The starting design was a nanobody modelled against a largely helical patch of a bacterial DUF982 domain-containing protein.

Target sequence: MPPKYPNIPVQLTGHDSNAFMILGLCQRAAKDAGLSQQEIDAFYQEATSGDHDHLIQTAIRWFSCE

Starting nanobody: QVQLQESGGGLVQPGGSLRLSCAASGSISSYAAIGWYRQTPGNQRELVATIIGKGLIDYADSLKGRFTISRENAENTVYLQMNSLKPEDTAIYYCKYEDFDTDLDVYEYWGQGTQVTVSS

Co-folded model of the target and the binder:
């Protein structure tokens, strides 16, 4: 499945990254690409609704993660 | 404006337990990280645990299994359950609230700290 925004890259640092830093990276990428605040809020609600694996899977569903 | 009130610290014998509470009030964001840090004299504050949302939790690796962070859904109160306490856990424990502003700059608020002393 391609991400919701395949043209928005996000570089994840793997298992050593804390959740707050991952959320910051995703929010910055989304804002720089011009997503509305409503989209950014929707991402954050989804991303913070579960555990760390859920956060990573949410980021992969939304963005082109590396 | 965020205010943090820690409670639950005190003196305990080795092997004992304490539960710290951090009550957050003011303009609380659903994206904020709320967590616990600890500090001994002459050292920097170090991470103990953080929680975002319902259960997005990070722990310091050395404390995983002994300490558990949690929050009540109906309250802006975050708890740290500390079990099997050791003298090396003696420190001032601080609550921190951390979020992003509209320019994506990180901002933070700290509580005043609560002393935990584990007698040797």
């Amino acid at each position: 499945m391609p991400p919701k925004y395949p043209n928005i890259p996000v570089q994840l640092t793997g298992h050593d990254s804390n959740a707050f830093m991952i959320l910051g990276l995703c929010q910055r990428a989304a804002k720089d690409a011009g997503l509305s605040q409503q989209e950014i809020d929707a991402f954050y609600q989804e991303a913070t609704s579960g555990d760390h694996d859920h956060l990573i899977q949410t980021a992969i569903r939304w963005f082109s993660c590396e | 404006q965020v205010q943090l009130q820690e409670s639950g610290g005190g003196l305990v014998q080795p092997g004992g337990s304490l539960r710290l509470s951090c009550a957050a009030s003011g303009s609380i964001s659903s994206y904020a990280a709320i967590g616990w840090y600890r500090q001994t004299p002459g050292n920097q504050r170090e991470l103990v645990a953080t929680i975002i949302g319902k259960g997005l939790i990070d722990y310091a690796d050395s404390l995983k299994g002994r300490f558990t962070i949690s929050r009540e859904n109906a309250e802006n109160t975050v708890y740290l359950q500390m079990n099997s306490l050791k003298p090396e856990d003696t420190a001032i424990y601080y609550c921190k609230y951390e979020d992003f502003d509209t320019d994506l700059d990180v901002y933070e608020y700290w509580g005043q700290g609560t002393q935990v002393t584990v007698s040797s």

Residues are numbered sequentially along each chain, not by an antibody scheme. All structures and binding outcomes here were predicted by computation, and none was measured.

The target's F20 lay at the centre of the site, surrounded by the binder's A33 (CDR1), I52 (CDR2), and E98, F100 and V106 (CDR3). On one side, the binder's L56 rested near target T48 and L55. On the other, its L104 lay along target Q27, R28 and K31, while its Y31 met target Y44. Each variant was compared with the parent, the best design up to that point.

## Variant 1

Y31F + A33G + I52L altered the binder's contacts with target Y44 (from Y31), F20 (from A33), and A19, F20, L23 and T48 (from I52). The variant scored below the parent. F31 stayed on target Y44, but G33 only grazed F20 and L52 lost A19. Looser packing around F20 may have outweighed a new salt bridge from binder D105 to target R28.

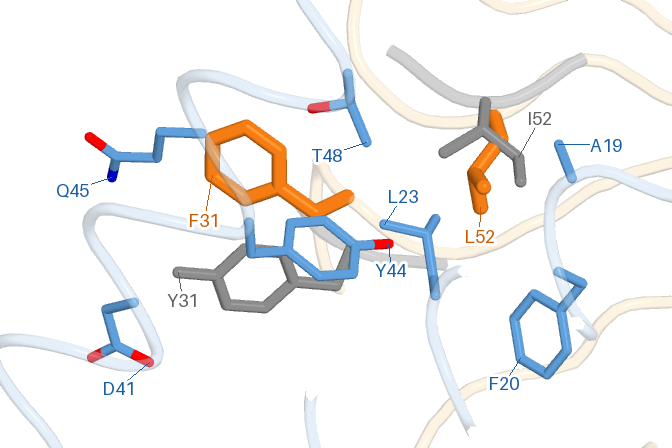
I52L and Y31F near target F20, L23 and Y44, with old side chains gray, new ones orange and target residues blue. Each close-up shows one of several predicted models, with close polar atoms joined by dashes; the text counts only contacts that most of the models share.

## Variant 2

F100I + T102A + L104Y changed CDR3, where F100 covered target F20 and G24, the T102 backbone hydrogen-bonded to K31, and L104 lay on Q27, R28 and K31. The set was predicted to be harmful. A102 kept the backbone bond, and Y104 added target I40 and a hydrogen bond to Q37. However, I100 lost G24 and binder L56 lost part of its footing, which possibly cancelled those gains.

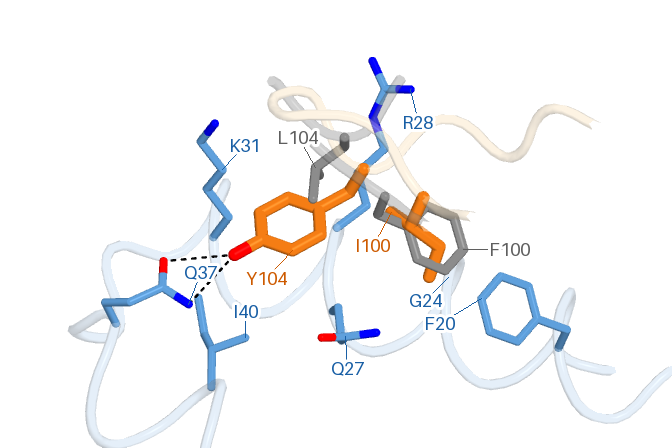
L104Y and F100I beside target F20, G24, Q37 and I40.

## Variant 3

A33V + L56N + F100Y replaced two binder residues touching target F20, along with the leucine lying against target A19, T48, D51, H52 and L55. This was expected to reduce affinity. V33 and Y100 held F20, but N56 had only a backbone hydrogen bond to target G50. Such a bond was probably poor compensation for the leucine's packing.

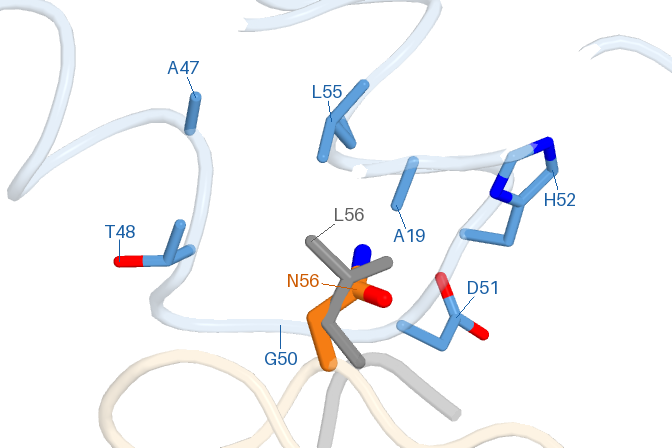
L56N among target T48, G50, H52 and L55.

## Variant 4

I52T + L56Y + D58K rebuilt CDR2. I52 and L56 had covered the target from A19 across to T48, and D58 had touched target N18 and hydrogen-bonded to the A19 backbone. The variant scored far below the parent. No reliable binding pose emerged, so the loss could not be traced to particular contacts.

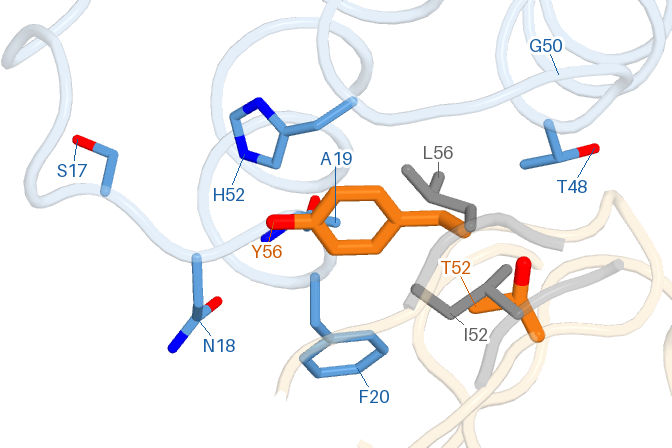
L56Y and I52T, laid onto the parent's pose, near target A19, F20 and T48.

## Variant 5

In A32N + D99R + L104Y, A32 had no stable target contact, D99 only brushed target F20, and L104 lay on Q27, R28 and K31. The combination was expected to enhance affinity greatly, and it became the parent.

Y104 extended to target G24 and I40 and hydrogen-bonded to Q37, as suits a broad ring tipped with a hydroxyl. Binder D103 and D105 formed salt bridges with target K31 and R28, and F100 reached L23, although CDR2 lost some contacts. N32 and R99 hardly met the target but may have shaped the loops. L104Y had also appeared in variant 2, so it did not guarantee a gain.

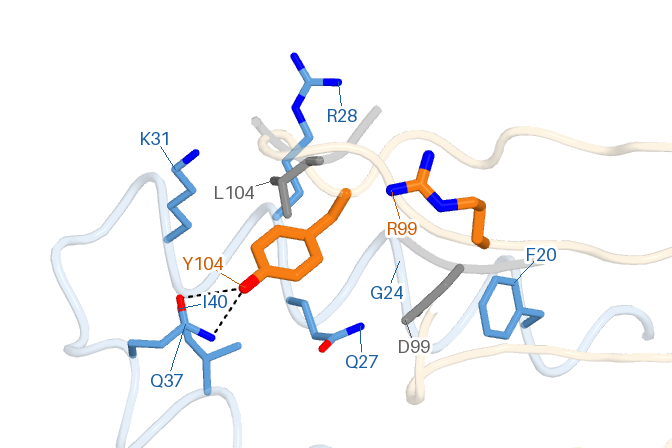
L104Y and D99R with target F20, Q27, R28, K31, Q37 and I40.

## Variant 6

A33N + I52T + E98D changed three binder residues bordering target F20, of which I52 also touched A19, L23 and T48. Together they were predicted to be very harmful. N33 and D98 stayed against F20, whereas T52 scarcely reached it. The smaller, more polar threonine probably left this hydrophobic spot underfilled.

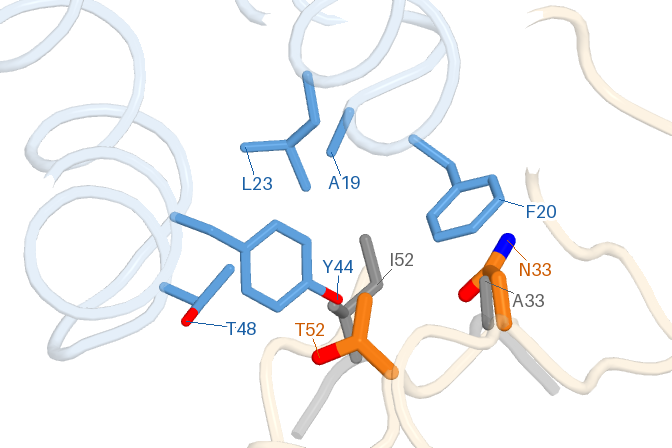
I52T and A33N around target A19, F20 and L23.

## Variant 7

Y31H + A33N + V106I involved one residue from each of three binder positions near the centre: Y31 touched target Y44 and hydrogen-bonded to D41, while A33 and V106 touched F20. The variant scored above the parent and replaced it. H31 kept Y44 but lost D41, N33 remained on F20, and I106 added target M21. Isoleucine's extra carbon offered a plausible explanation, though it was not tested alone. The result also suggested that A33N had not been the main problem in variant 6.

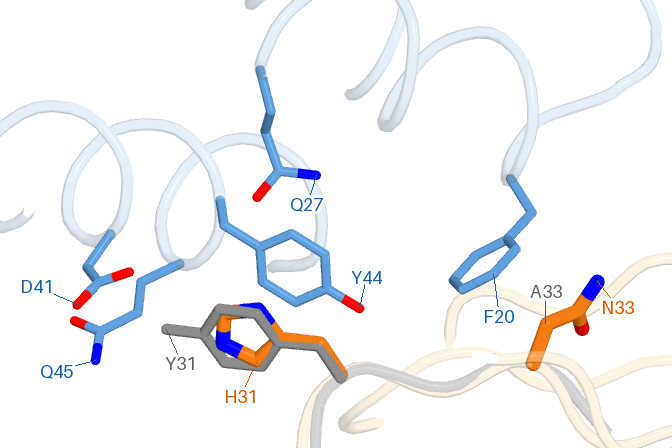
Y31H and A33N near target F20, D41 and Y44.

## Variant 8

L56D + D58E + E98G removed the leucine resting on target T48, D51, H52 and L55, an aspartate grazing S17, and a glutamate against F20. A reduction in affinity was expected. All three new residues made only faint contact. Lost packing was the likely cost, and D56 also brought a negative charge near target D51.

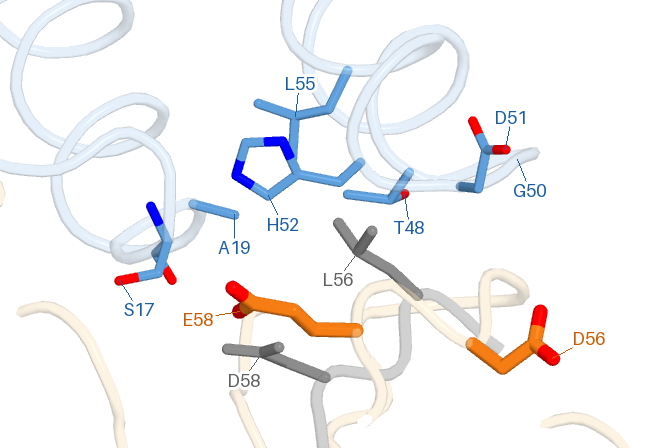
L56D and D58E near target S17, T48, D51 and H52.

## Variant 9

In N32R + D103N + Y104R, N32 had brushed target F20 and Y44. D103 had held target K31 by a salt bridge and R28 by a backbone hydrogen bond, and Y104 had spanned G24 to Q37. The variant scored far below the parent. R32 gained a backbone bond to target Y44, but neutral N103 lost the salt bridge and R104 lost K31 and Q37. Trading negative for positive charge probably suited this basic patch poorly.

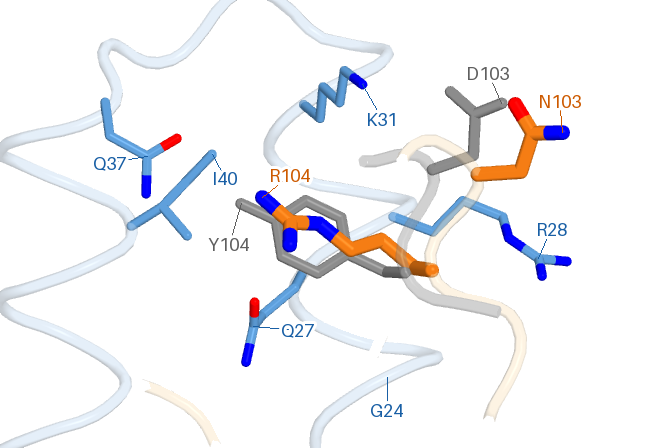
Y104R and D103N facing target R28, K31 and Q37.

## Variant 10

N33S + E98T + F100L shrank three binder side chains on target F20, with F100 also covering L23 and G24. The prediction was for considerable harm. All three still touched F20, but L100 lost L23, binder I106 left F20, and Y104 left G24. The smaller residues seemed to loosen CDR3 beyond the substituted positions.

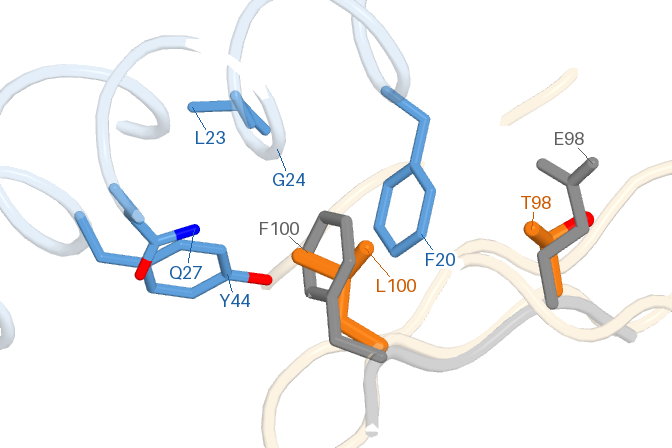
F100L and E98T beside target F20, L23 and G24.

## Variant 11

H31P + F100Y + Y104V replaced the binder's rings on target Y44, on F20, L23 and G24, and on the stretch from G24 to Q37. Affinity was expected to fall sharply. P31 kept Y44, and Y100 hydrogen-bonded to the target backbone but lost L23. V104 retained only R28, while binder T102 and D103 lost their polar links. New backbone bonds from CDR2 apparently could not offset this weakened CDR3 grip.

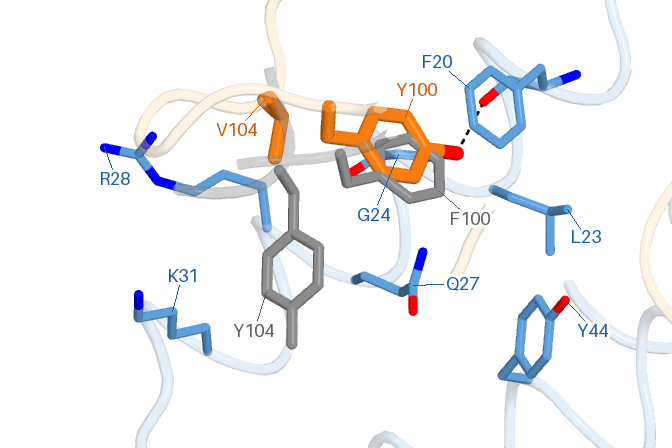
F100Y and Y104V along target F20, G24, R28 and K31.

## Variant 12

N33T + I52A + Y104F altered N33 on target F20, I52 on A19, F20 and L23, and the tyrosine bonded to Q37. This variant scored well below the parent. T33 kept F20, but A52 made only glancing contacts. F104, lacking the hydroxyl, lost the Q37 bond, and binder D103 lost its salt bridge. Either the gap at 52 or the weaker CDR3 contacts could have been responsible.

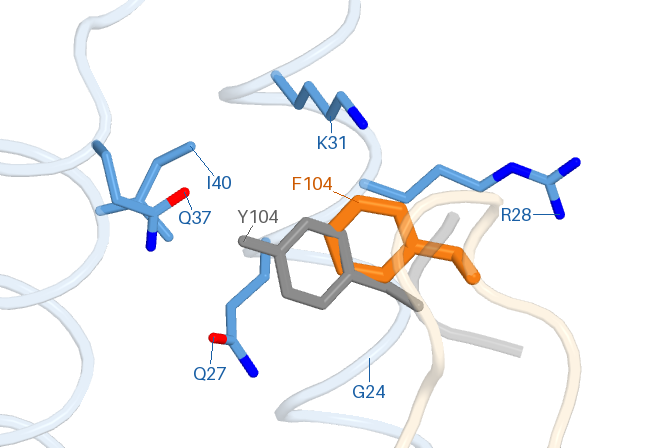
Y104F near target Q27, R28, K31 and Q37.

## Variant 13

F100M + D103L + Y104G changed the binder's ring on target F20, L23 and G24, its salt bridge to K31, and its tyrosine reaching Q37. The substitutions were predicted to be harmful. G104 had almost no contact and L103 merely leaned on target K31. Flexible M100, however, kept the phenylalanine's partners and added Q27, which may have limited the damage.

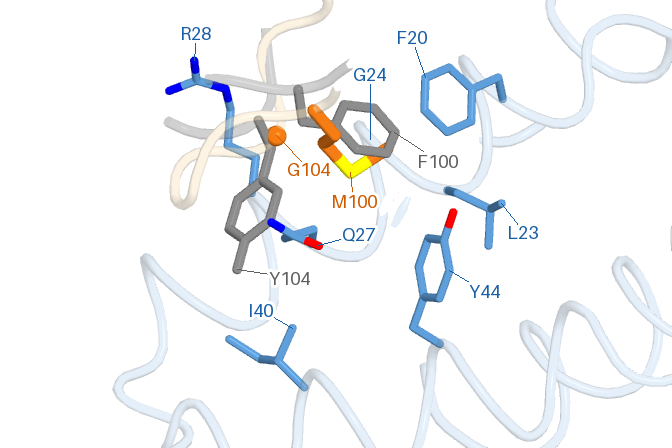
F100M and Y104G with target F20, L23, G24 and Q27.

## Variant 14

E98K + D103G + I106T reversed a binder charge beside target F20, removed the salt bridge to K31, and made the residue on F20 and M21 more polar. A large drop in affinity was expected. The complex had no dependable pose, leaving the individual contributions unknown.

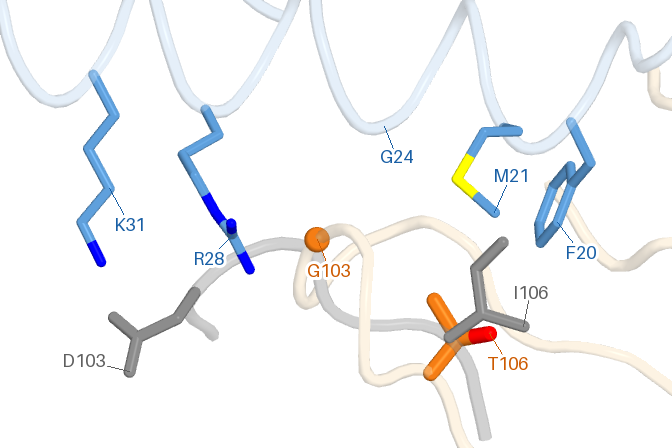
D103G and I106T, laid onto the parent's pose, near target F20, M21, R28 and K31.

## Variant 15

In N32G + I52L + D103Y, N32 had little contact, I52 sat on target A19, F20 and L23, and D103 paired with K31. The variant fell far below the parent in score. G32 had no lasting contact, L52 kept only F20, and Y103 lay against K31 without a charge to pair with it. As in variant 1, leucine covered less than isoleucine, suggesting that shape mattered as well as hydrophobicity.

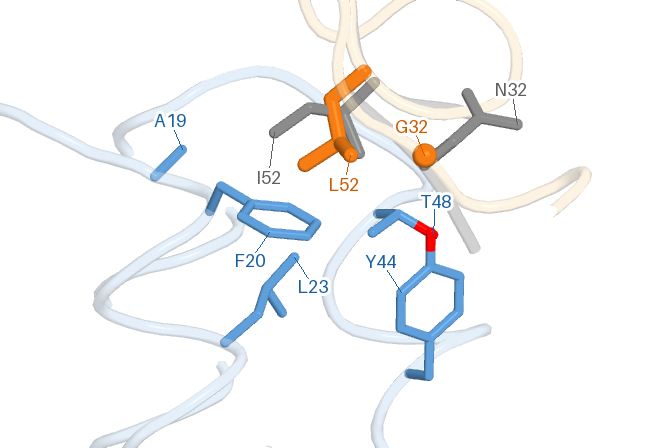
I52L and N32G near target A19, F20, L23 and Y44.

## Variant 16

H31M + N32V + N33V made CDR1 more hydrophobic, where H31 touched target Y44, N33 touched F20, and N32 grazed both. This was predicted to be strongly harmful. M31 and V33 kept the same partners and V32 still brushed Y44, so the contacts did not explain the loss.

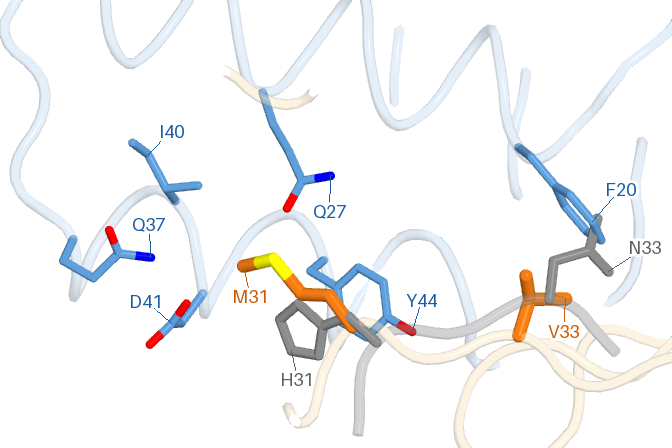
H31M and N33V near target F20, D41 and Y44.

## Variant 17

N33E + T102V + Y104L changed N33 on target F20, T102 with its backbone bond to K31, and Y104 with its reach to Q37. The variant scored below the parent. E33 and V102 preserved their contacts, but L104 gave up target G24 and Q37, and binder D103 lost its salt bridge. The tyrosine may have helped to position its neighbour.

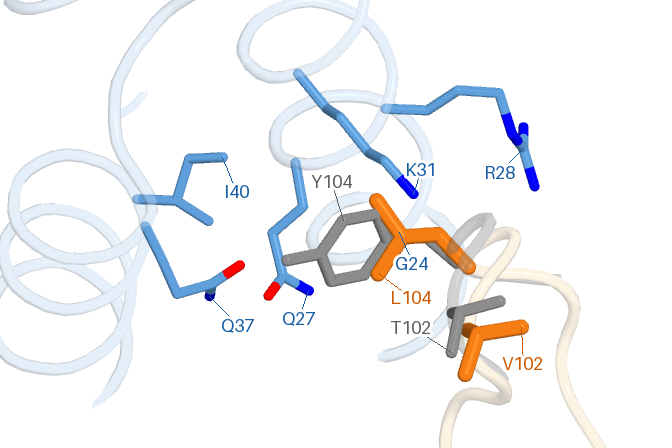
Y104L and T102V beside target Q27, R28, K31 and Q37.

## Variant 18

N32V + N33F + Y104L replaced the binder's asparagines near target F20 and Y44, along with the tyrosine bonded to Q37. It was expected to reduce affinity substantially. V32 made a backbone bond to Y44 and F33 touched F20, but L104 again lost G24 and Q37, and binder I106 left M21. Since variant 17 shared Y104L and suffered less, the CDR1 substitutions probably added to the loss.

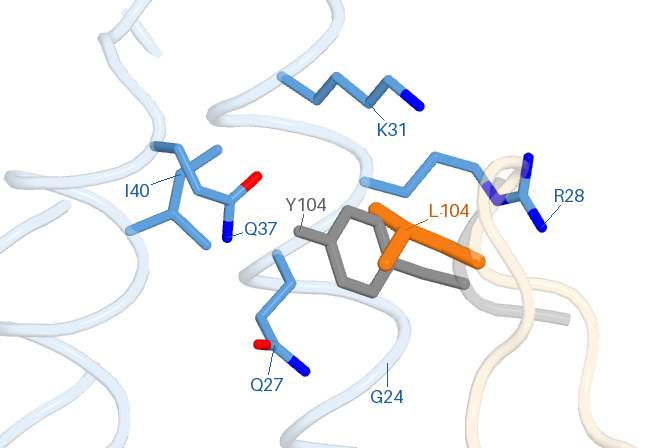
Y104L among target G24, Q27, R28, K31 and Q37.

## The final design and what the target favors

The best design was variant 7, carrying Y31H + A32N + A33N + D99R + L104Y + V106I. It scored far above the start, and its interface was predicted with confidence.

Final nanobody: QVQLQESGGGLVQPGGSLRLSCAASGSISSHNNIGWYRQTPGNQRELVATIIGKGLIDYADSLKGRFTISRENAENTVYLQMNSLKPEDTAIYYCKYERFDTDYDIYEYWGQGTQVTVSS

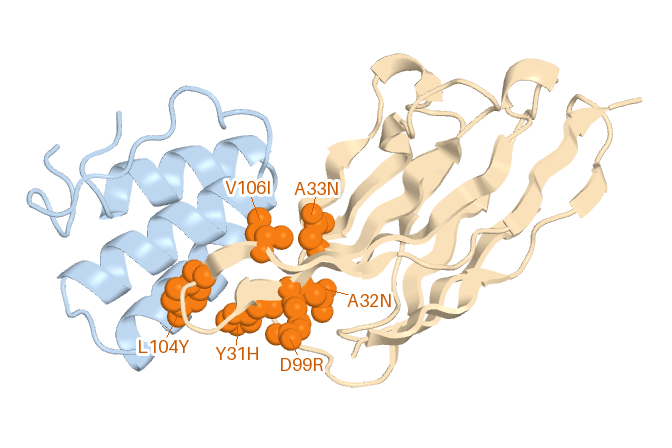
The final complex, with the target pale blue, the binder pale orange, and side chains that differ from the start as orange spheres.

Every substitution was tested in company, so these preferences are inferences. The predictions favored close hydrophobic packing around target F20: isoleucine at binder position 52 to reach A19 and L23, phenylalanine at 100 to cover L23 and G24, and isoleucine at 106 to include M21. N33 and E98 completed that rim. On the flanks, they favored leucine at 56 against target T48, H52 and L55, and histidine at 31 against target Y44.

Along the target's basic patch, the predictions favored aspartates at binder positions 103 and 105, paired with K31 and R28. Between them belonged a tyrosine at 104, lying along the helix and hydrogen-bonding to Q37. Position 102 bonded through its backbone, which several side chains allowed.

The predictions disfavored smaller or differently branched residues at binder positions 52 and 100, polar replacements at 56, loss of the charge at 103, replacement of Y104, and a more hydrophobic CDR1. Extra hydrogen bonds elsewhere did not rescue variants that gave up the central packing or the CDR3 contacts.